The surface our binder covers is a mostly nonpolar patch on a BFN domain-containing protein from Coriobacteriia. Strands supply valines, a proline and a phenylalanine; a helix and the loop leading into it add isoleucine, alanines and another proline. Polar and charged residues dot the edges, among them a lysine on one of the strands. The binder is a nanobody, a single antibody domain that reaches its target mainly through three loops, CDR1, CDR2 and CDR3. Everything I show, from the structures to the verdict on each design, is a model's prediction, and no experiment stands behind any of it.

Here is the target, numbered from its first residue: MSLKRMDIQTVVVGGGPISSVIVLRLHDPRGVSSLSLPIKIGTIEASAISLGIDQESTERPLTHDLLRSVLDSLDADIKSVRIVGVRGTTFFSQIELISKEGEHIYVDARPSDAIALAVRTNAPIFADESVLEIAAAPDFTDVEKDVHAQEFEEFRQFIEGVSPEDFS

And here is the starting nanobody, numbered straight along the chain: QVQLVESGGGLVQPRGSLRLSCAASGFTFDIFYMSWYRQAPGKEREMVSTIWIEVGLTNYSDSVKGRFTISRDNAKNTVYLHMNSLKPEDTAVYYCNAKAGLLSPWGQGTQVTVSS

In silico complex, binder last:
Amino acid sequence: MSLKRMDIQTVVVGGGPISSVIVLRLHDPRGVSSLSLPIKIGTIEASAISLGIDQESTERPLTHDLLRSVLDSLDADIKSVRIVGVRGTTFFSQIELISKEGEHIYVDARPSDAIALAVRTNAPIFADESVLEIAAAPDFTDVEKDVHAQEFEEFRQFIEGVSPEDFS
Amino acid sequence: QVQLVESGGGLVQPRGSLRLSCAASGFTFDIFYMSWYRQAPGKEREMVSTIWIEVGLTNYSDSVKGRFTISRDNAKNTVYLHMNSLKPEDTAVYYCNAKAGLLSPWGQGTQVTVSS
């Protein structure tokens, strides 16, 4: 297993026909950043990840904050989150814990939950090289621009399709 | 045996429009993304546009952004490249590519020629 450090490139919180997705990007502070790994996730979980990044806690999913509190209460630390496999389009991840006795414990988790916890604890995110080989795509540096431009254009077309008479 | 068959190429005048199609068949495994690439004579193959099949994200090279649109019709297992405002520098063989598990199959290509 060869783990590669990943950064969160973007979280797209979907609505209607647009799926929610988290886009991870291969960490490369010096090189041509080249590999992105988009993982389809649930909309609630996408919101939980987005809120964890922004450090906002009002009316947010309480589950991941509770999970962090439970781990804190047991004096367990999160050492890392790892995307360790893919089967079909389903990704598998592990949360690596260090118990208060110093034992390394690996807990299977959905990537969305593992990442939601990672952003709340500043734990590093890794992906196995075999996962990147199967599912990562090059040239995702412009995804945020294209997604924002597409969302803005769809919104603009919606507004243009709604007559002023519709607002009475 | 995944097969990708491109169609829709041809000769078109500058500022014209063309729609390329890539029909995918033999789906025995999930496709993560499909891309259009192009290769002009004497140049390296370059990415034009990509669509992530399940999530619907898209991206474009700077040279085509605003003029080309990639889309998908799941009912027909087909990906399209809508090309508008065509320029002579868009002349190339256009290839469809898919990433499906460990396989990255290519289509045979379709010629697009923009005359002056």

In this first baseline, CDR1 places Phe32 against the target's Thr89, Phe91, Ile134 and Ala135, with Tyr33 beside it on Ala137. In CDR2, Trp52 covers Pro38, Ala137 and Phe140, Glu54 forms a salt bridge with Lys40, and Val55 and Leu57 meet Val21. In CDR3, Lys99 hydrogen-bonds to the backbone of Glu133, and Leu102 rests on Ile134. Each design changes the current baseline, and a design that ranks higher replaces it.

The first design carries one change in CDR1, p.Tyr33Phe. The tyrosine lies against the target's Ala137, and the change removes only its hydroxyl. Predicted binding is essentially unchanged, so the baseline stays. The pose shifts a little, and Phe33 now touches Ala136 as well as Ala137. The hydroxyl has no target contact in this baseline, which may be why losing it costs so little.

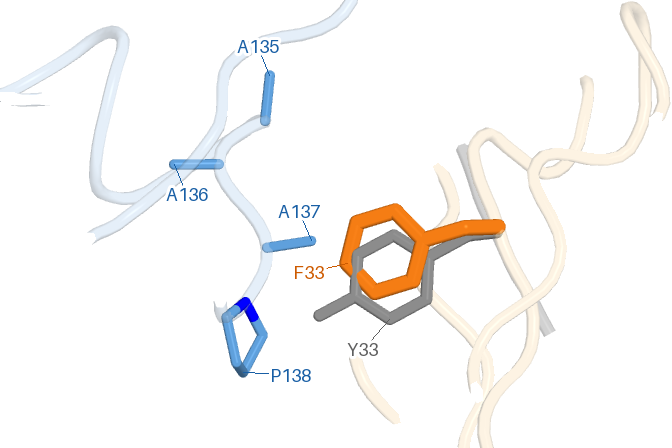
Close-up of p.Tyr33Phe near the target's Ala135, Ala136, Ala137 and Pro138, with the old side chain gray, the new one orange and the target's residues blue. Throughout, dashed lines are the polar contacts of just the one model drawn; the description keeps to bonds found in a majority of the models.

Next, two changes arrive together: p.Val55Asp in CDR2 and p.Gly101Trp in CDR3. Val55 sits on the target's Val21 and Lys40, while Gly101 makes only marginal contact with Ile134. This design ranks lower, and the baseline holds. The model does not settle on a reliable pose, so there are no new contacts to read. An acidic side chain is a poor match for Val21, and that may contribute, but the pair cannot tell us which change does the harm.

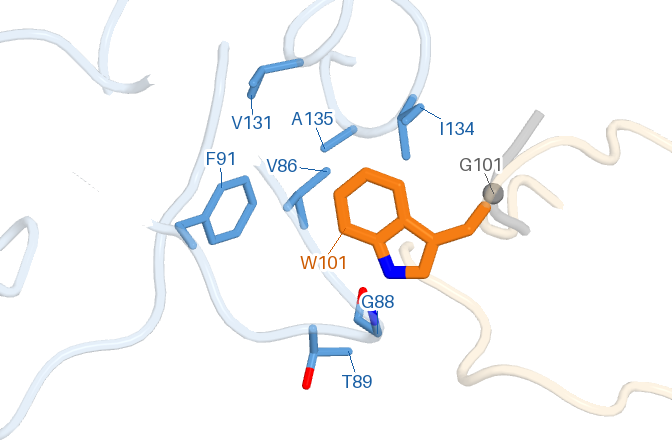
Close-up of p.Gly101Trp, laid onto the earlier design's pose, near the target's Val86, Gly88, Thr89, Phe91, Val131, Ile134 and Ala135.

Now consider p.Phe32Tyr with p.Trp52Arg. Phe32 is the CDR1 ring against Thr89, Phe91, Ile134 and Ala135; Trp52 is the CDR2 ring over Pro38, Ala137 and Phe140. The design comes out behind in the prediction, and the baseline is kept. Its placement is too uncertain to give contacts. One plausible reason is that arginine brings a positive charge to a nonpolar part of the target, though the tyrosine could matter too.

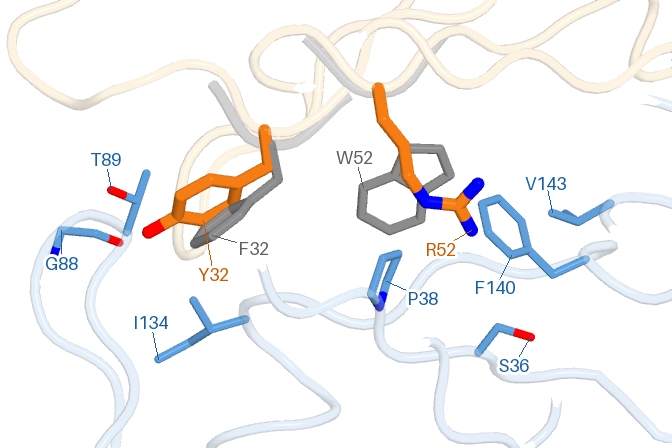
Close-up of p.Phe32Tyr and p.Trp52Arg, laid onto the earlier design's pose, near the target's Ser36, Pro38, Gly88, Thr89, Ile134, Phe140 and Val143.

The same CDR1 change returns with a different partner: p.Phe32Tyr and p.Leu102Phe. Leu102, in CDR3, packs against Ile134, which Phe32 also touches. Predicted binding is reduced, and we keep the baseline. Again the modelled complex is too unsure to show what the new rings do. The added hydroxyl may fit badly in Phe32's nonpolar surroundings, but the larger ring at 102 is an equally open suspect.

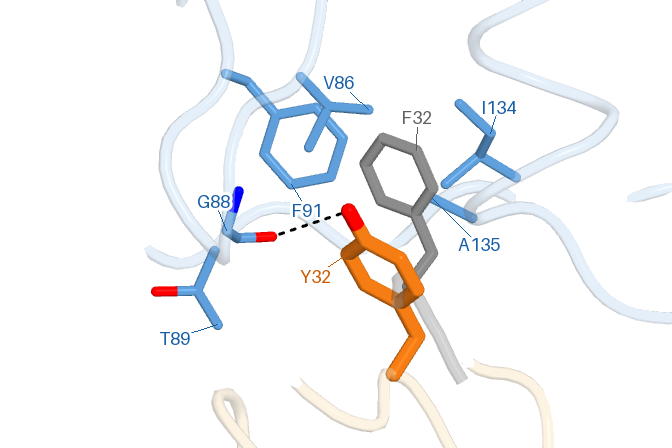
Close-up of p.Phe32Tyr near the target's Val86, Gly88, Thr89, Phe91, Ile134 and Ala135.

A single change follows in CDR2, p.Leu57Gln. The leucine touches the target's Val21, and glutamine exchanges its nonpolar side chain for a polar one of similar length. The ranking barely moves, so the baseline remains. In a shifted pose, Gln57 rests on Val23 and Pro38, Tyr33 gains Ala136 and Trp52 gains Ser36, while Phe32 loses Phe91. These gains and losses may roughly cancel.

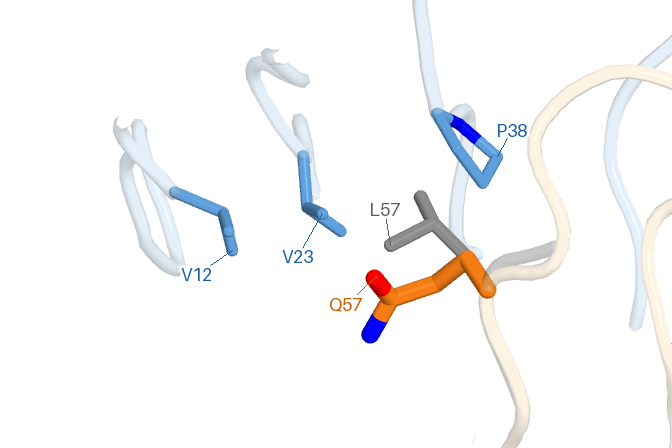
Close-up of p.Leu57Gln, with the old binder laid onto the new pose, near the target's Val12, Val23 and Pro38.

The next design pairs p.Tyr33Arg with p.Asn59Ile. Tyr33 packs on Ala137, and Asn59, at the end of CDR2, uses its side chain to hydrogen-bond to the backbone of Asp139. The design ranks lower, leaving the baseline in place. No dependable pose emerges. Isoleucine's side chain cannot form Asn59's hydrogen bond, which may be part of the loss; the arginine's share is unknown.

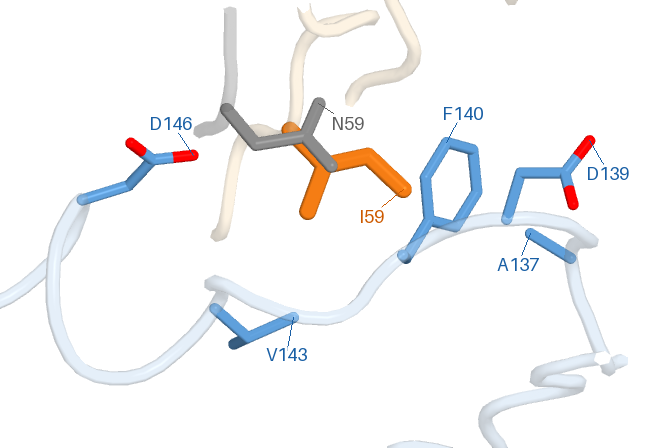
Close-up of p.Asn59Ile near the target's Ala137, Asp139, Phe140, Val143 and Asp146.

Then come p.Phe32Asn and p.Glu54Asp. The first replaces the CDR1 ring with a small polar group; the second keeps the acid that pairs with Lys40 but shortens it. Predicted binding is about the same, and the baseline stands. The pose moves: Asn32 hydrogen-bonds to the backbone of Gly88, and Asp54 sits on Thr89 instead of Lys40. The new hydrogen bond may offset some of the lost nonpolar contact. So the ring at 32 is not strictly required, at least in this combination.

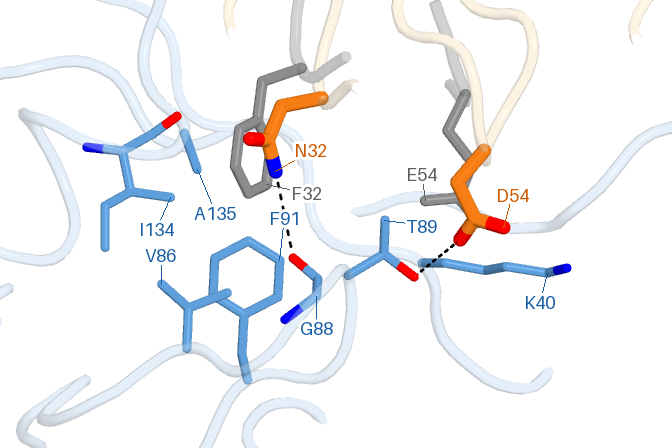
Close-up of p.Phe32Asn and p.Glu54Asp near the target's Lys40, Val86, Gly88, Thr89, Phe91, Ile134 and Ala135.

Two tyrosines come next, p.Trp52Tyr in CDR2 and p.Lys99Tyr in CDR3. Trp52 covers Pro38, Ala137 and Phe140. Lys99 hydrogen-bonds to the backbone of Glu133 and lies along Ile134. In the prediction this design falls behind the baseline, which is retained. The pose is not trustworthy enough to follow either ring. Tyrosine is smaller than tryptophan and may cover less of the nonpolar surface, but the loss of Lys99 is tied up in the same result.

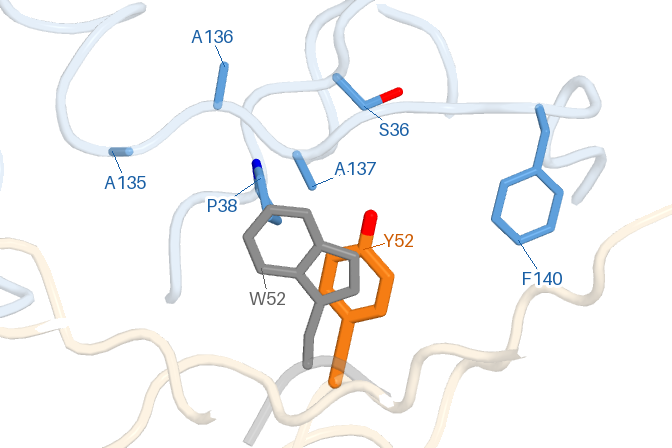
Close-up of p.Trp52Tyr near the target's Ser36, Pro38, Ala135, Ala136, Ala137 and Phe140.

We now pair p.Thr58Ser in CDR2 with p.Leu102Tyr in CDR3. Thr58 only grazes the target's Asp146 and Gln150, whereas Leu102 packs on Ile134. There is no real change in rank, and the baseline carries on. Ser58 has no steady contact in the shifted pose, but Tyr102 still packs on Ile134. That preserved contact may explain why the swap is tolerated.

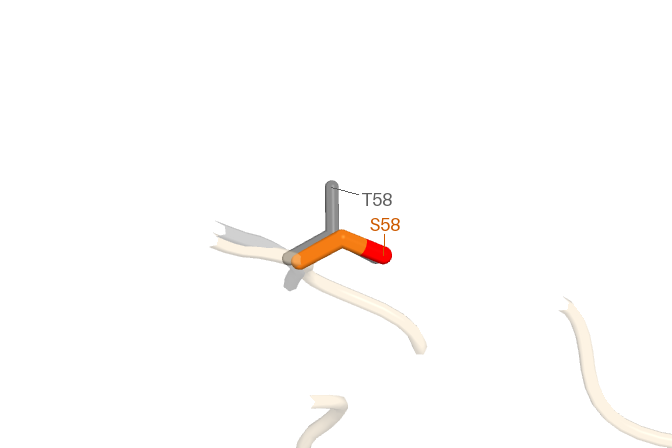
Close-up of p.Thr58Ser, with the old binder laid onto the new pose and no target residue close enough to be drawn.

Arginine returns to CDR1 in p.Tyr33Arg, this time with p.Gly101Leu in CDR3. The tyrosine sits on Ala137, and the glycine just reaches Ile134. Predicted binding is reduced, and the baseline does not move. The contacts cannot be read with confidence. A charged side chain among alanines is a reasonable suspect, yet the added bulk at 101 may also be to blame.

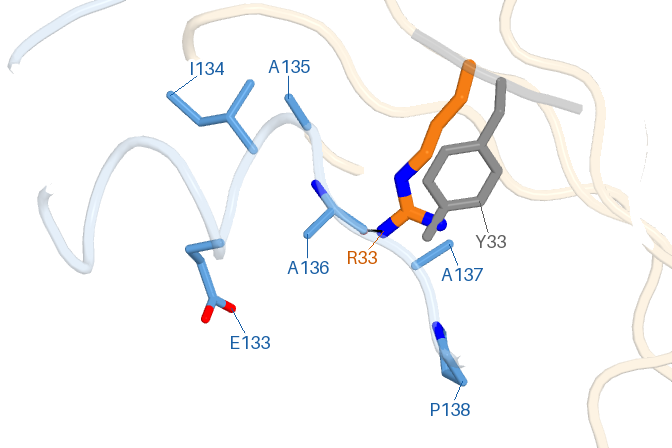
Close-up of p.Tyr33Arg near the target's Glu133, Ile134, Ala135, Ala136, Ala137 and Pro138.

Keep p.Tyr33Arg in mind and add p.Trp52Leu. The aromatic contacts at stake are Tyr33 on Ala137 and Trp52 on Pro38, Ala137 and Phe140. This design also ranks lower, so the baseline is unchanged, and once more the pose is too doubtful to interpret. Leucine stays nonpolar but is much smaller than tryptophan; lost coverage may add to any cost of the arginine.

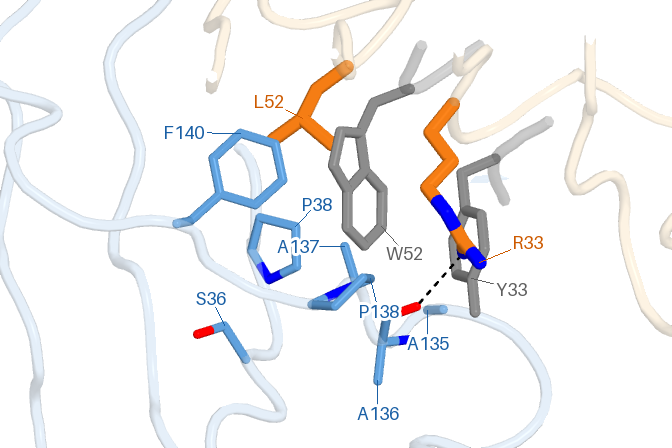
Close-up of p.Trp52Leu and p.Tyr33Arg near the target's Ser36, Pro38, Ala135, Ala136, Ala137, Pro138 and Phe140.

Back to position 58 with one change, p.Thr58Gly, which strips away the side chain that grazes Asp146 and Gln150. This design ranks higher and becomes the new baseline. The pose shifts, and the backbone of Gly58 now hydrogen-bonds to Gln150. Having no side chain may let the chain come close enough for that bond. Asp62 also moves away from the like-charged Asp142, but the same relief appears in earlier designs that gain nothing.

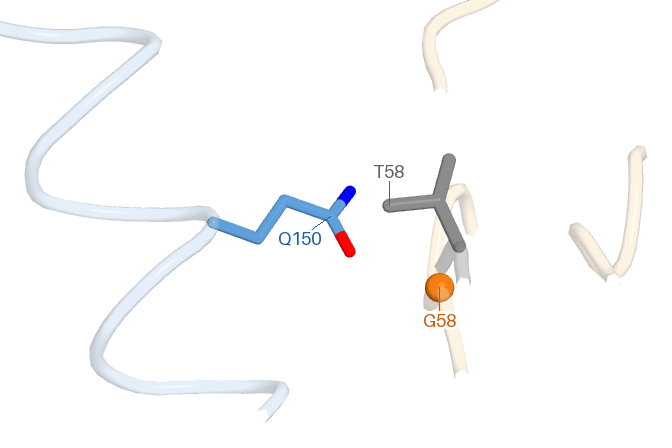
Close-up of p.Thr58Gly near the target's Gln150.

From this baseline, where Tyr33 also hydrogen-bonds to the backbone of Ala136 and Glu54 touches Thr89 besides pairing with Lys40, we take p.Tyr33Ile and p.Glu54Trp together. The design comes out behind, so Gly58 alone is carried forward. Ile33 packs on Ala135, Ala136 and Ala137, and Trp54 on Pro38 and Thr89, but Lys99 loses Ile134. Neither new side chain can replace the polar partnership it displaces, a likely reason that extra nonpolar contact is not enough.

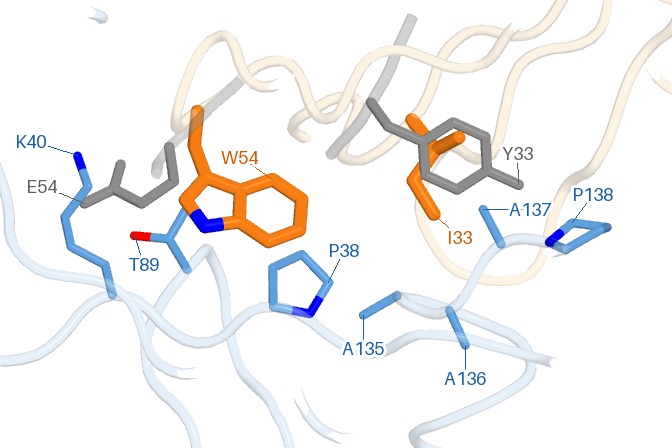
Close-up of p.Glu54Trp and p.Tyr33Ile near the target's Pro38, Lys40, Thr89, Ala135, Ala136, Ala137 and Pro138.

Position 54 now changes alone, p.Glu54Arg, reversing the charge that faces Lys40. The predicted ranking drops, and the baseline stays. Arg54 still packs on Thr89 and hydrogen-bonds to it, but it lies close to Lys40. Two positive charges repel, which probably outweighs what Thr89 offers.

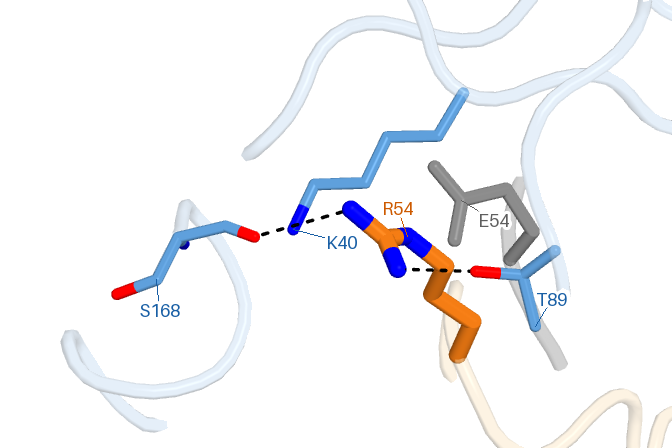
Close-up of p.Glu54Arg near the target's Lys40, Thr89 and Ser168.

Next, p.Thr50Met and p.Trp52Leu change neighbouring parts of CDR2. Thr50 scarcely reaches Ala137, while Trp52 packs on Ser36, Pro38 and Ala137. Predicted binding is improved, and both changes enter the baseline. Met50 packs on Ala137 and Phe140, Leu52 keeps Pro38, and Tyr33 reaches Pro138. Glu54 trades its salt bridge for a hydrogen bond to Thr89, and the backbone of Val55 bonds to that of Ser19. Methionine may take over nonpolar coverage that tryptophan gives up, though only the pair is tested.

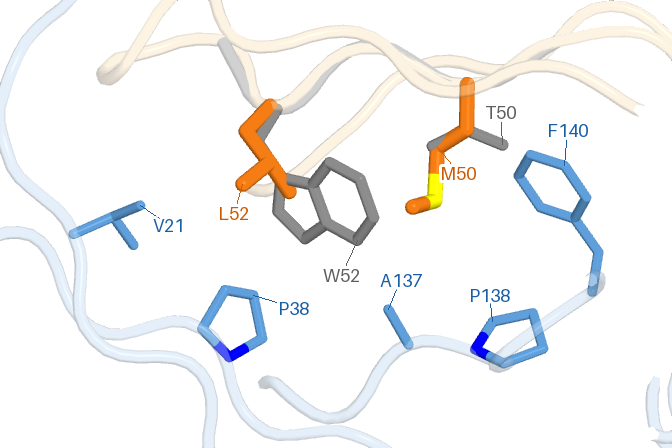
Close-up of p.Trp52Leu and p.Thr50Met, with the old binder laid onto the new pose, near the target's Val21, Pro38, Ala137, Pro138 and Phe140.

On top of that come p.Glu54Gln and p.Gly101Ser. Glu54 packs on and hydrogen-bonds to Thr89, and Gly101 just meets Ile134. The design ranks higher and becomes the baseline. Gln54 still packs on Thr89 but loses the hydrogen bond, and Ser101 makes only slight contact with Glu133 and Ile134. With the salt bridge already gone, dropping the negative charge may cost little; the contacts do not explain the gain itself.

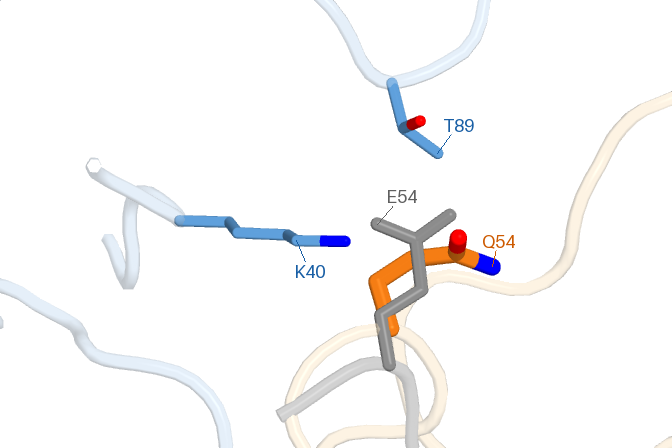
Close-up of p.Glu54Gln near the target's Lys40 and Thr89.

That last design is the best overall, ranking far above the start in the prediction, with a modelled interface of moderate confidence. It carries p.Thr50Met, p.Trp52Leu, p.Glu54Gln, p.Thr58Gly and p.Gly101Ser: QVQLVESGGGLVQPRGSLRLSCAASGFTFDIFYMSWYRQAPGKEREMVSMILIQVGLGNYSDSVKGRFTISRDNAKNTVYLHMNSLKPEDTAVYYCNAKASLLSPWGQGTQVTVSS

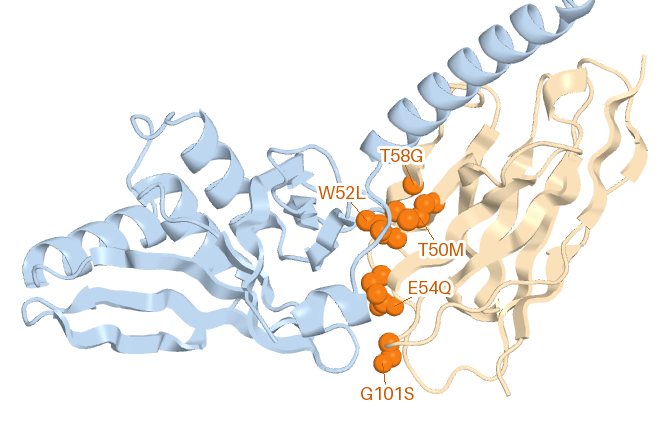
The whole final complex, with the target pale blue, the binder pale orange and the side chains that differ from the start shown as orange spheres.

So what does this target want from a binder? The predictions favor nonpolar side chains over its central patch. Phe32 spans Val86, Thr89, Phe91, Ile134 and Ala135, and Leu102 covers Ile134. Neither is irreplaceable: asparagine at 32 and tyrosine at 102 hold level in their pairs. At 33, an aromatic ring suits the alanines and Pro138, while every design with arginine there falls behind, always with a partner change. Positions 50 and 52 are best considered together: leucine at 52 does well beside Met50 but poorly beside Arg33.

At the edges, polarity matters more. Lys99 reaches the backbone of Glu133 and is worth keeping, though its replacement is tested only alongside another change. Near Lys40, position 54 should avoid positive charge, the clearest warning here because arginine is tested alone. Glutamine is acceptable there in the best design. Glycine at 58 is the clearest single gain, letting the backbone meet Gln150. At 101, small residues look safer than leucine or tryptophan, again with the doubt that comes from paired changes.